# Editing a minibinder against a DUF4412 protein

The target is a DUF4412 domain-containing protein from Pseudomonadota, and the sequence shown may be just one domain of it.

Target sequence: MIRTSLIASIAATLLCLPGAADPDTPILHPVEKACLTYQMGGQMQSGTLIRCHQDFAYEAFEIQDISIGFGGFTQKQTTHSITIGDTIYAIDVKAKTATKTRNPMYETLVSALQNSSAGDIQASFLNAMGMTSTGTTKSIAGETCTVYSSQMMGQACFTPDGLMLEQSVMGSTQTATSIDRTTGGDEANYTLYQTVTISSGPDLSNLPGGLAGLLGNGN

The starting binder is a helical miniprotein of 93 residues.

Starting sequence: MEKYLFKLLELILNGGDEKEFEKLLEKFLDEFFNNVEFPKEYKEEIEEVFEELFKKYKDKNLSKSDKAEVIQIVFQFIDYIILLIFMHALEKK

The predicted pose of the binder on its target:
Amino acid sequence: MIRTSLIASIAATLLCLPGAADPDTPILHPVEKACLTYQMGGQMQSGTLIRCHQDFAYEAFEIQDISIGFGGFTQKQTTHSITIGDTIYAIDVKAKTATKTRNPMYETLVSALQNSSAGDIQASFLNAMGMTSTGTTKSIAGETCTVYSSQMMGQACFTPDGLMLEQSVMGSTQTATSIDRTTGGDEANYTLYQTVTISSGPDLSNLPGGLAGLLGNGN
Amino acid sequence: MEKYLFKLLELILNGGDEKEFEKLLEKFLDEFFNNVEFPKEYKEEIEEVFEELFKKYKDKNLSKSDKAEVIQIVFQFIDYIILLIFMHALEKK
């Protein structure tokens, strides 16, 4: 599922408008701040996902509170992730620990965003994922989005400014139930990593050769 | 594609025949790479990771919590593959 906090946070950021701006922090999303709540569903999961960002997605958090089920078992899973610039904190709230991981593609992303229009980057992303517009729109949580589909990624519905309001992939669904464009969410959810024991996550800097490193970290 | 993934998960979590796992993995990866431009060396690494997951867990008596953790590892890995596809597209630009 693309709802794991590490990758989902990065993917949401990749739909940003390029900035011709000259700030100390890059602009990674055209929307300055927003908080979305999703109902999660499908064959293997149910529950909620809260995804918020601020400072044009330079900072983001994701809180997942779901039940994962397969065959005859069900297990509750709660996750909290925080992204600040090139740094991703995956927090185990129960253990009061976090792993800290650097996104090695951050500089490439920032450079691409600064040198390209939003349309060029969004089109490149959708094309790479094999996603094409279905020509269909939906009204979800009071906003209009366009439905895109691919054989690999299933379906997703994006607002014109890149907020994903719905996704259906691999038997799982994620549908926005609220959109709040006036807030980036509770500030405590951006700073939670400061209250837990932090260890280094896997080194992703050697990226096509580094895939096996993810297994050691997940055990 | 999702049917192959669910069957692969079942074999990893509950155990099963290695030849069946290899067949399903080949079908899953063939469908996956059929619709995306992706370097061939990534396919070998993806296969290796799934085979390592199968070897590691196939004969263990996993608790519910352990099964949920393995499921999360598999989906984190799929999300990482998606990120690699996107970064590959950005590099070609």
């Amino acid at each position: 599922m693309i709802r794991t906090s590490l990758i989902a946070s990065i993917a949401a950021t990749l739909l940003c408008l390029p900035g011709a701006a000259d700030p100390d922090t890059p602009i990674l999303h055209p929307v300055e701040k927003a908080c979305l709540t999703y109902q999660m569903g499908g064959q293997m999961q149910s529950g909620t996902l809260i995804r918020c960002h601020q400072d044009f997605a330079y900072e983001a958090f994701e809180i997942q509170d779901i039940s994962i089920g397969f065959g005859g078992f069900t297990q509750k899973q709660t996750t909290h992730s925080i992204t600040i610039g090139d740094t991703i904190y995956a927090i185990d709230v129960k253990a009061k620990t976090a792993t800290k991981t650097r996104n090695p593609m951050y500089e490439t992303l920032v450079s691409a965003l600064q040198n390209s229009s939003a349309g060029d980057i969004q089109a490149s992303f959708l094309n790479a994922m094999g996603m094409t517009s279905t020509g269909t729109t939906k009204s979800i949580a009071g906003e209009t989005c366009t439905v895109y589909s691919s054989q690999m990624m299933g379906q997703a519905c994006f607002t014109p400014d890149g907020l994903m309001l719905e996704q259906s992939v691999m038997g799982s669904t994620q549908t926005a139930t609220s959109i709040d464009r006036t807030t980036g969410g509770d500030e405590a959810n951006y700073t939670l990593y400061q209250t837990v024991t932090i260890s280094s996550g896997p080194d992703l800097s050697n990226l096509p050769g580094g895939l096996a490193g993810l297994l050691g970290n997940g055990n | 594609m999702e049917k192959y993934l669910f069957k692969l998960l079942e074999l990893i979590l509950n155990g099963g025949d290695e030849k069946e796992f290899e067949k399903l993995l080949e079908k899953f990866l063939d469908e996956f790479f059929n619709n995306v431009e992706f370097p061939k060396e990534y396919k070998e690494e993806i296969e290796e990771v799934f085979e390592e997951l199968f070897k590691k867990y196939k004969d263990k008596n996993l608790s519910k919590s352990d099964k949920a953790e393995v499921i999360q590892i598999v989906f984190q890995f799929i999300d990482y593959i998606i990120l690699l596809i996107f970064m590959h597209a950005l590099e070609k630009k």

The site on the target is largely hydrophobic. Its strands present I68, F70 and F73, its loops M44, M152, M153 and M170, and its helices M105, F125, M129 and L211. The binder lays its fourth helix across this surface, flanked by the other three.

All structures here, and all judgments of whether binding rises, falls or holds, come from computation rather than measurement. Each design is compared with the parent sequence, the best one up to that point.

## N35→V, K64→R and L83→H

Do these edits raise predicted affinity? No, it is essentially unchanged, and the parent sequence stays.

In a binder loop, V35 trades the asparagine's contact with target Q151 for one with M152, which binder F32 and V36 cease to touch. R64 rests on target F73 as the lysine did. The more polar H83 leaves target I10 and only grazes N103. Contacts seem to be redistributed with little net gain.

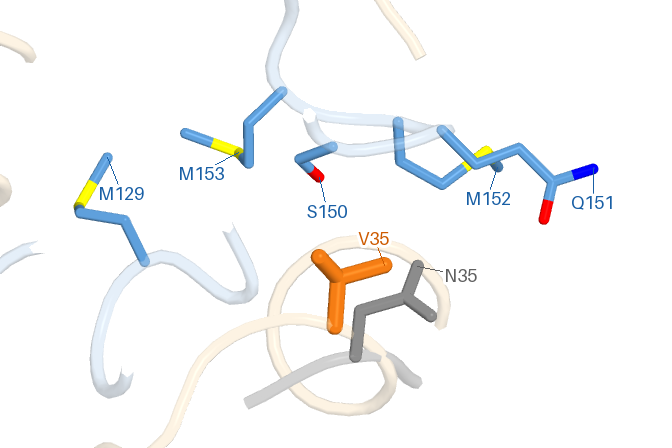
N35→V near target Q151 and M152, with the old side chain gray, the new one orange and target residues blue. Throughout, dashed lines are the polar contacts of just the one model drawn; some don't hold up in repeat predictions, and the text doesn't count them.

## D79→E and F86→I

Is predicted binding lower or higher after these edits to the fourth helix? Neither, so they are set aside.

The longer E79 keeps target I7 and adds a hydrogen bond to the backbone of target L6. I86 retains target L14 and F125 and reaches M105 and M129, while binder I82 and I85 lose M129. Position 86 appears to tolerate a nonaromatic hydrophobic residue.

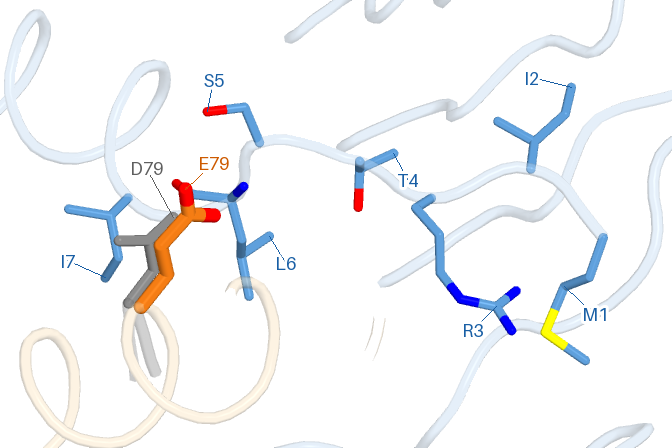
D79→E beside target L6 and I7.

## E10→P, F32→Y and D79→N

True or false: this design is predicted to outperform the parent sequence. False: it does far worse and is dropped.

No reliable bound arrangement emerges. In the parent sequence, E10 lies against target F70, F32 against M152 and D79 against I7. Proline is a plausible culprit, since it removes a backbone hydrogen bond within the first helix, but the edits are not tested separately.

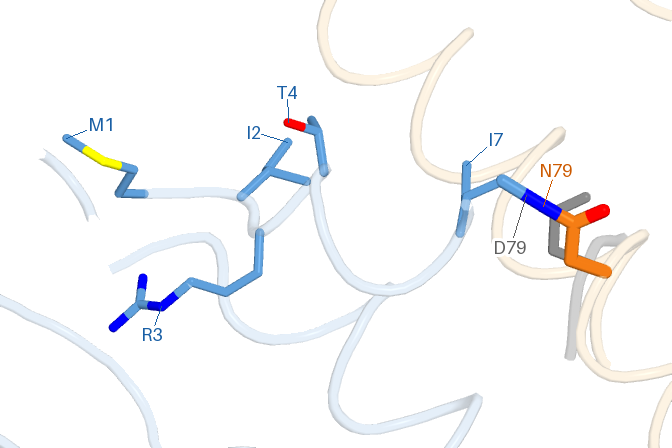
D79→N near target I2 and I7.

## S65→A, I71→K and I85→L

Are these gain-of-affinity edits? No, predicted binding falls sharply, and they are discarded.

The complex can no longer be modelled with confidence. Binder S65 only skims target Q75, and I85→L keeps a hydrophobic residue where target M129 and M152 lie. I71, however, nestles among target I68, F70 and F73, where burying a lysine's charge would probably be costly.

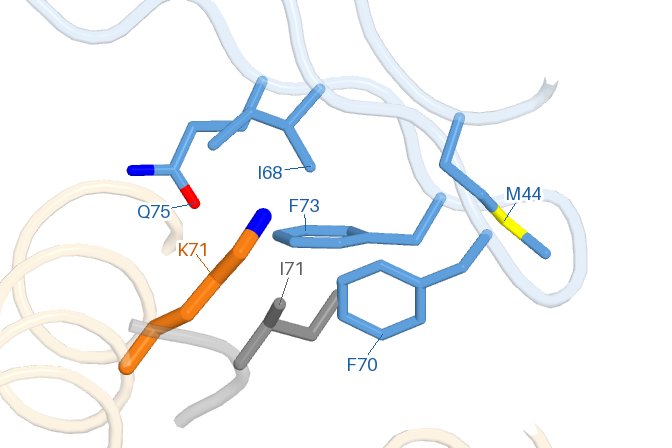
I71→K among target I68, F70 and F73.

## Y42→R and F77→Y

Does predicted binding go down or up with this pair? Up, and the design becomes the parent sequence.

R42, in the third helix, gives up the tyrosine's contact with target P208 and merely brushes L207. Y77, in the fourth, keeps target L211 and takes over P208. Tyrosine may suit this loop-to-helix junction by offering both a ring and a polar tip, though the modest contact changes do not clearly explain the gain.

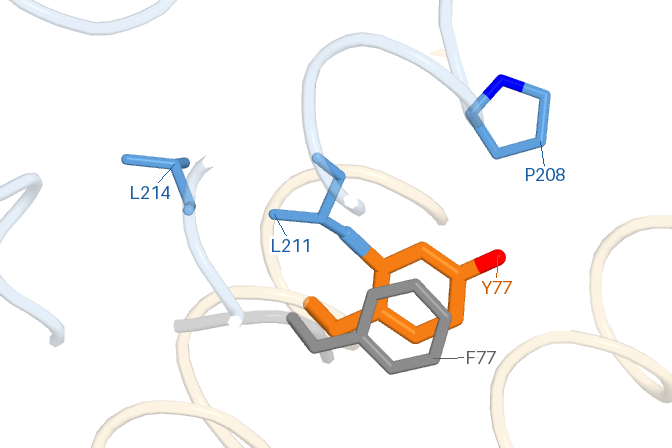
F77→Y beside target P208, L211 and L214.

## E2→Q, Q76→A and L83→M

True or false: this design should beat the parent sequence in predicted binding. False: they tie, and the parent sequence stands.

Q2 keeps target M170 and forms hydrogen bonds to Q43 and the G171 backbone. Flexible M83 adds target I10 and L14 to the leucine's contact with M105. A76 touches target I7 but forfeits the glutamine's hydrogen bond to the I2 backbone, so gains and losses may cancel.

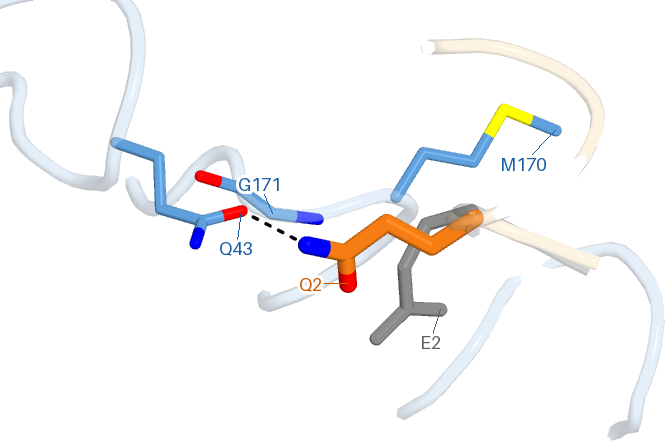
E2→Q near target Q43, M170 and G171.

## L53→V, K67→F and Y80→N

Does this combination improve predicted affinity? No, it lowers it greatly and is rejected.

There is no trustworthy model of the complex. The original L53 meets target L215, K67 meets F73, and Y80 meets L207. Shortening two side chains that face target leucines, and making one much more polar, may leave that patch poorly covered. A role for F67 cannot be excluded.

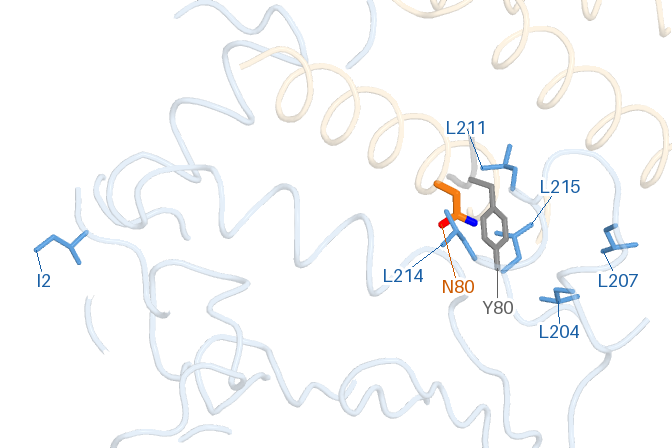
Y80→N near target L207, L211 and L214.

## V49→I, F75→Y and I85→V

Is binding predicted to be weaker or stronger here? Stronger, and all three edits carry forward.

Y75 loses target L6 but stays against M44, and it gains a hydrogen bond to the M170 backbone. The larger I49 adds target L211 to P208, while the smaller V85 keeps M152 and releases M129. Binder Y77 also bonds to the target L211 backbone. The new hydrogen bonds may help by fixing the position of otherwise greasy contacts.

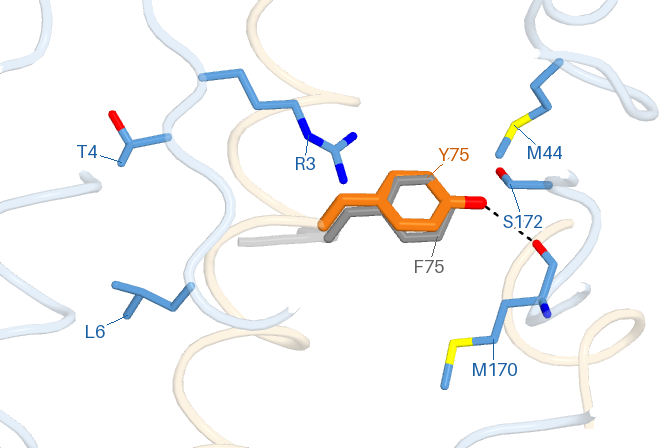
F75→Y near target M44, M170 and S172.

## L13→Y and K67→R

True or false: these edits give better predicted binding than the parent sequence. False: it is worse, and neither is kept.

Y13 still touches target F70, and R67 still touches F73, so the bulkier side chains find no new partners. Elsewhere, binder Y77 loses target L214 and its hydrogen bond to L211, and R42 leaves L207. A shift in how the binder sits may account for the decline.

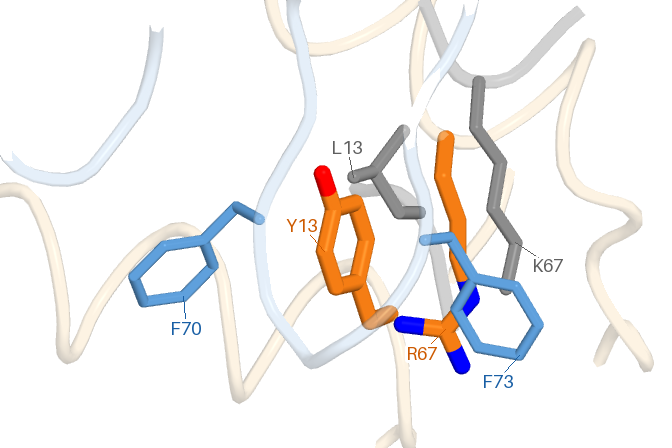
L13→Y and K67→R beside target F70 and F73.

## F6→Y, A68→G and F86→D

Is a gain in affinity predicted for this set? No, a large loss is, and the parent sequence remains.

The binder finds no convincing placement. Its F86 normally sits among target M105, L109, F125 and M129, a hostile setting for a charged aspartate. Glycine could also loosen the helix where binder A68 meets target I68, Q75 and Q77. Y6 adds a hydroxyl to a ring that faces target Q43, M44 and F70. Any of these could contribute.

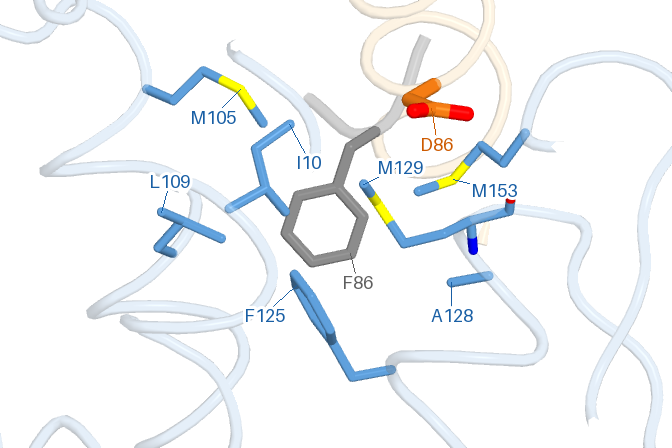
F86→D among target M105, L109, F125 and M129.

## L9→E, K56→D, L84→N and V85→I

Is predicted binding lower or higher after these edits? Much lower, so none is retained.

The bound structure is too uncertain to interpret. Binder L9 lies on target M44 and F70, and L84 on L207, so polar replacements probably remove useful hydrophobic packing. K56 also supplies a hydrogen bond to the target L215 backbone. I85 simply restores the starting residue beside target M152 and is a less likely cause.

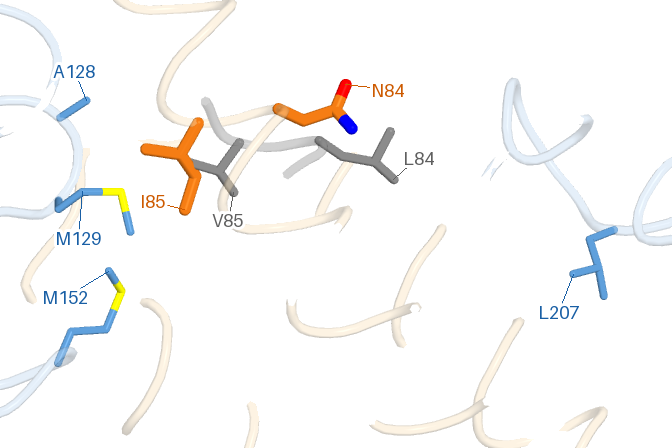
V85→I and L84→N near target M129, M152 and L207.

## E10→M, N34→Q, I73→L and I82→W

True or false: this design is expected to bind better than the parent sequence. True, and it takes over that role.

W82 keeps target M129, M152 and M153, exchanges I7 for V169, and forms a hydrogen bond to the M152 backbone. Methionines mould well around a broad ring, and tryptophan brings a donor that isoleucine lacks. L73 settles onto target L214, while M10 stays on F70 and Q34 remains marginal near Q151. Tryptophan is an appealing explanation, though its effect is not isolated.

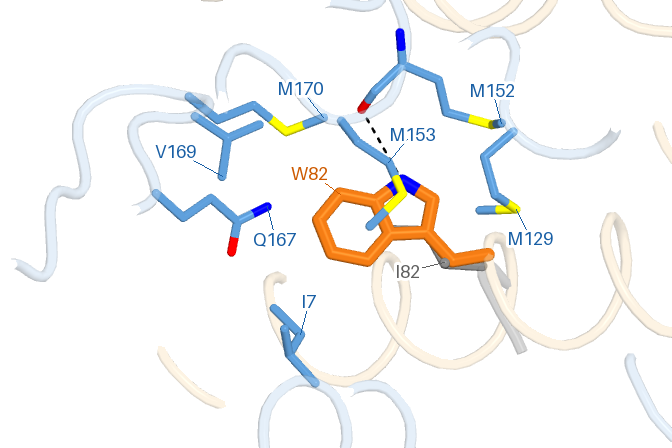
I82→W among target M129, M152, M153 and V169.

## L5→F and M10→E

Do these edits to the first helix increase predicted affinity? Yes, and both enter the parent sequence.

F5 meets target M170 as the leucine did, perhaps offering its sulfur a better surface. Position 10 returns to glutamate and still touches target F70, suggesting that methionine is unnecessary there. Nearby, binder F6 gains target M170, and E2 recovers a hydrogen bond to the G171 backbone.

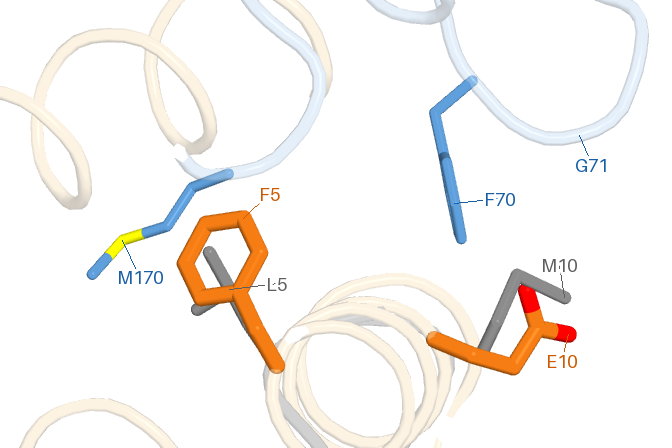
M10→E and L5→F beside target F70 and M170.

## L83→Y and E91→R

Does this pair weaken or strengthen predicted binding? Neither noticeably, and the parent sequence is retained.

Y83 keeps target I10 and M105 and adds a hydrogen bond to N103. R91 reaches target M105, whereas the glutamate only grazed T108. Meanwhile, binder W82, L84 and M87 lose target M129, M105 and L109, respectively. The new contacts may simply displace existing ones.

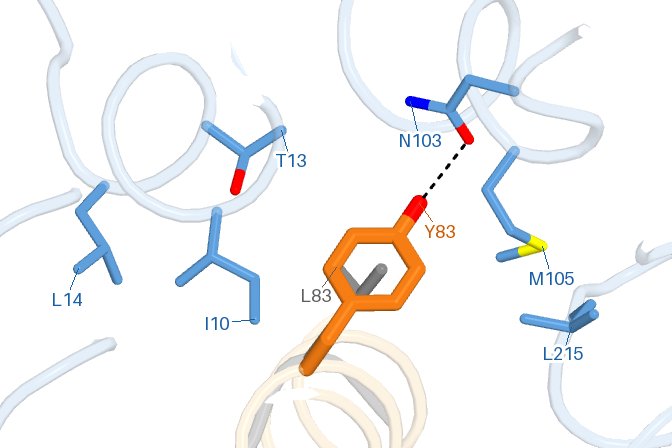
L83→Y near target I10, N103 and M105.

## F32→L, N35→D and I49→Y

True or false: this design would outdo the parent sequence in predicted binding. True, so it becomes the new parent sequence.

The smaller L32 keeps target M152 but leaves M170, D35 skims G130 and Q151, and Y49 contacts P208 where isoleucine touched L211. Binder L13, V36 and R42 gain target F70, M129 and L214, respectively, while L53 and K56 lose L215. The binder may sit better overall, but no single contact explains the gain.

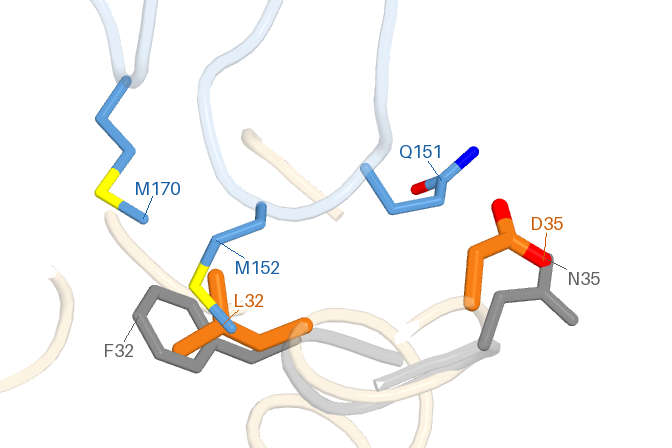
F32→L and N35→D near target Q151, M152 and M170.

## E45→Y and A68→L

Are these edits predicted to gain affinity? No, they reduce it and are left behind.

Y45 touches target G209 just as the glutamate did. Binder L68 keeps target I68 and Q75, loses Q77, and extends to G69 and F73. Neighbouring binder I71 loses target I68 and F73, which suggests that leucine crowds a space that alanine fits.

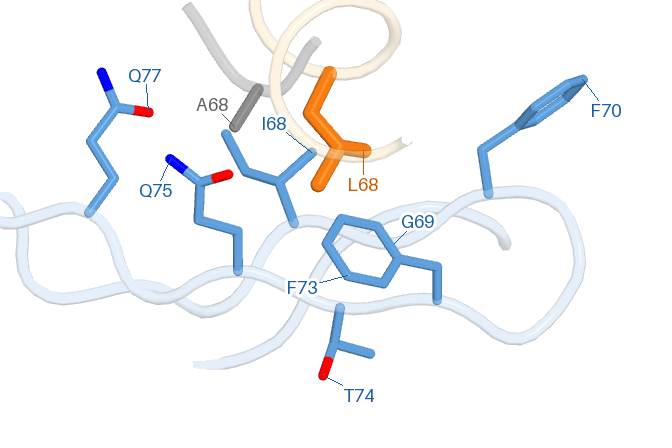
A68→L beside target I68, F73, Q75 and Q77.

## E2→Q, L32→F, D35→H and I71→M

Is modelled binding lower or higher with these edits? Lower, and the parent sequence holds.

Q2 keeps its hydrogen bond to the target G171 backbone and gains one to Q43, but loses M170. F32 regains target M170, H35 only brushes G130, and M71 adds F70 to M44, I68 and F73. Binder Q76 and D79 lose target A8 and A11. These mixed changes leave the cause of the decline unclear.

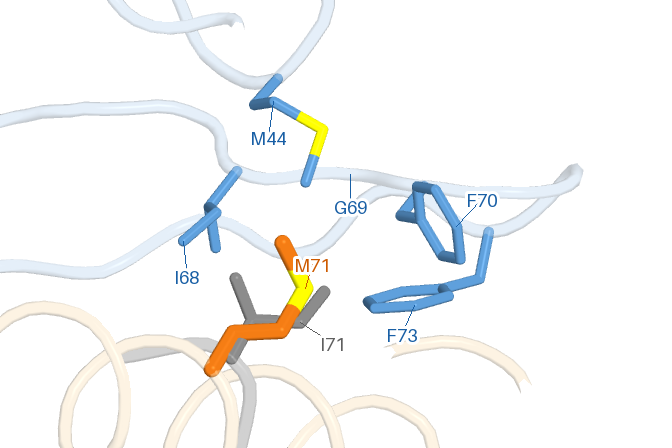
I71→M among target M44, I68, F70 and F73.

## What the predictions favor

The best design overall is the one produced by F32→L, N35→D and I49→Y. It also carries L5→F, N34→Q, Y42→R, I73→L, F75→Y, F77→Y, I82→W and I85→V. It is predicted to bind far better than the starting sequence, with a confidently modelled interface.

Final sequence: MEKYFFKLLELILNGGDEKEFEKLLEKFLDELFQDVEFPKERKEEIEEYFEELFKKYKDKNLSKSDKAEVIQLVYQYIDYIWLLVFMHALEKK

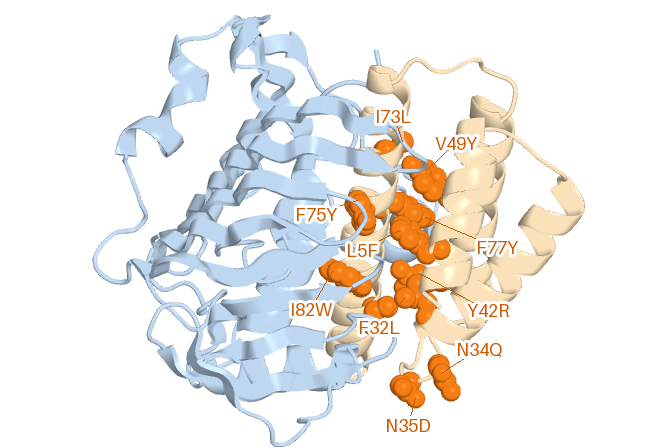
The whole final complex, with the target pale blue, the binder pale orange and side chains that differ from the start as orange spheres.

The predictions favor a hydrophobic fourth helix whose aromatic residues also bond to the target's backbone. Binder W82 lies among target M129, M152 and M153 and bonds to M152. Y75 rests on target M44 and bonds to M170. Y77 and Y80 cover target L207 and bond to P208 and L211, respectively. Because edits came in groups, these preferences are inferences.

Around those anchors, the favored binder has F5 against target M170, F6 and L9 against F70, and a small A68 beside I71 on the target's strands. L32 meets target M152, Y49 meets P208, and a hydrophobic residue at 86 faces F125 and M129. Position 83 appears tolerant, with histidine, methionine and tyrosine all occurring in designs that tie.

The predictions argue against proline within the first helix, glycine or leucine at binder position 68, and charged or small polar residues at 9, 71, 80, 84 and 86. Extra bulk or an extra contact does not reliably help, particularly when it displaces a neighbouring side chain from the target.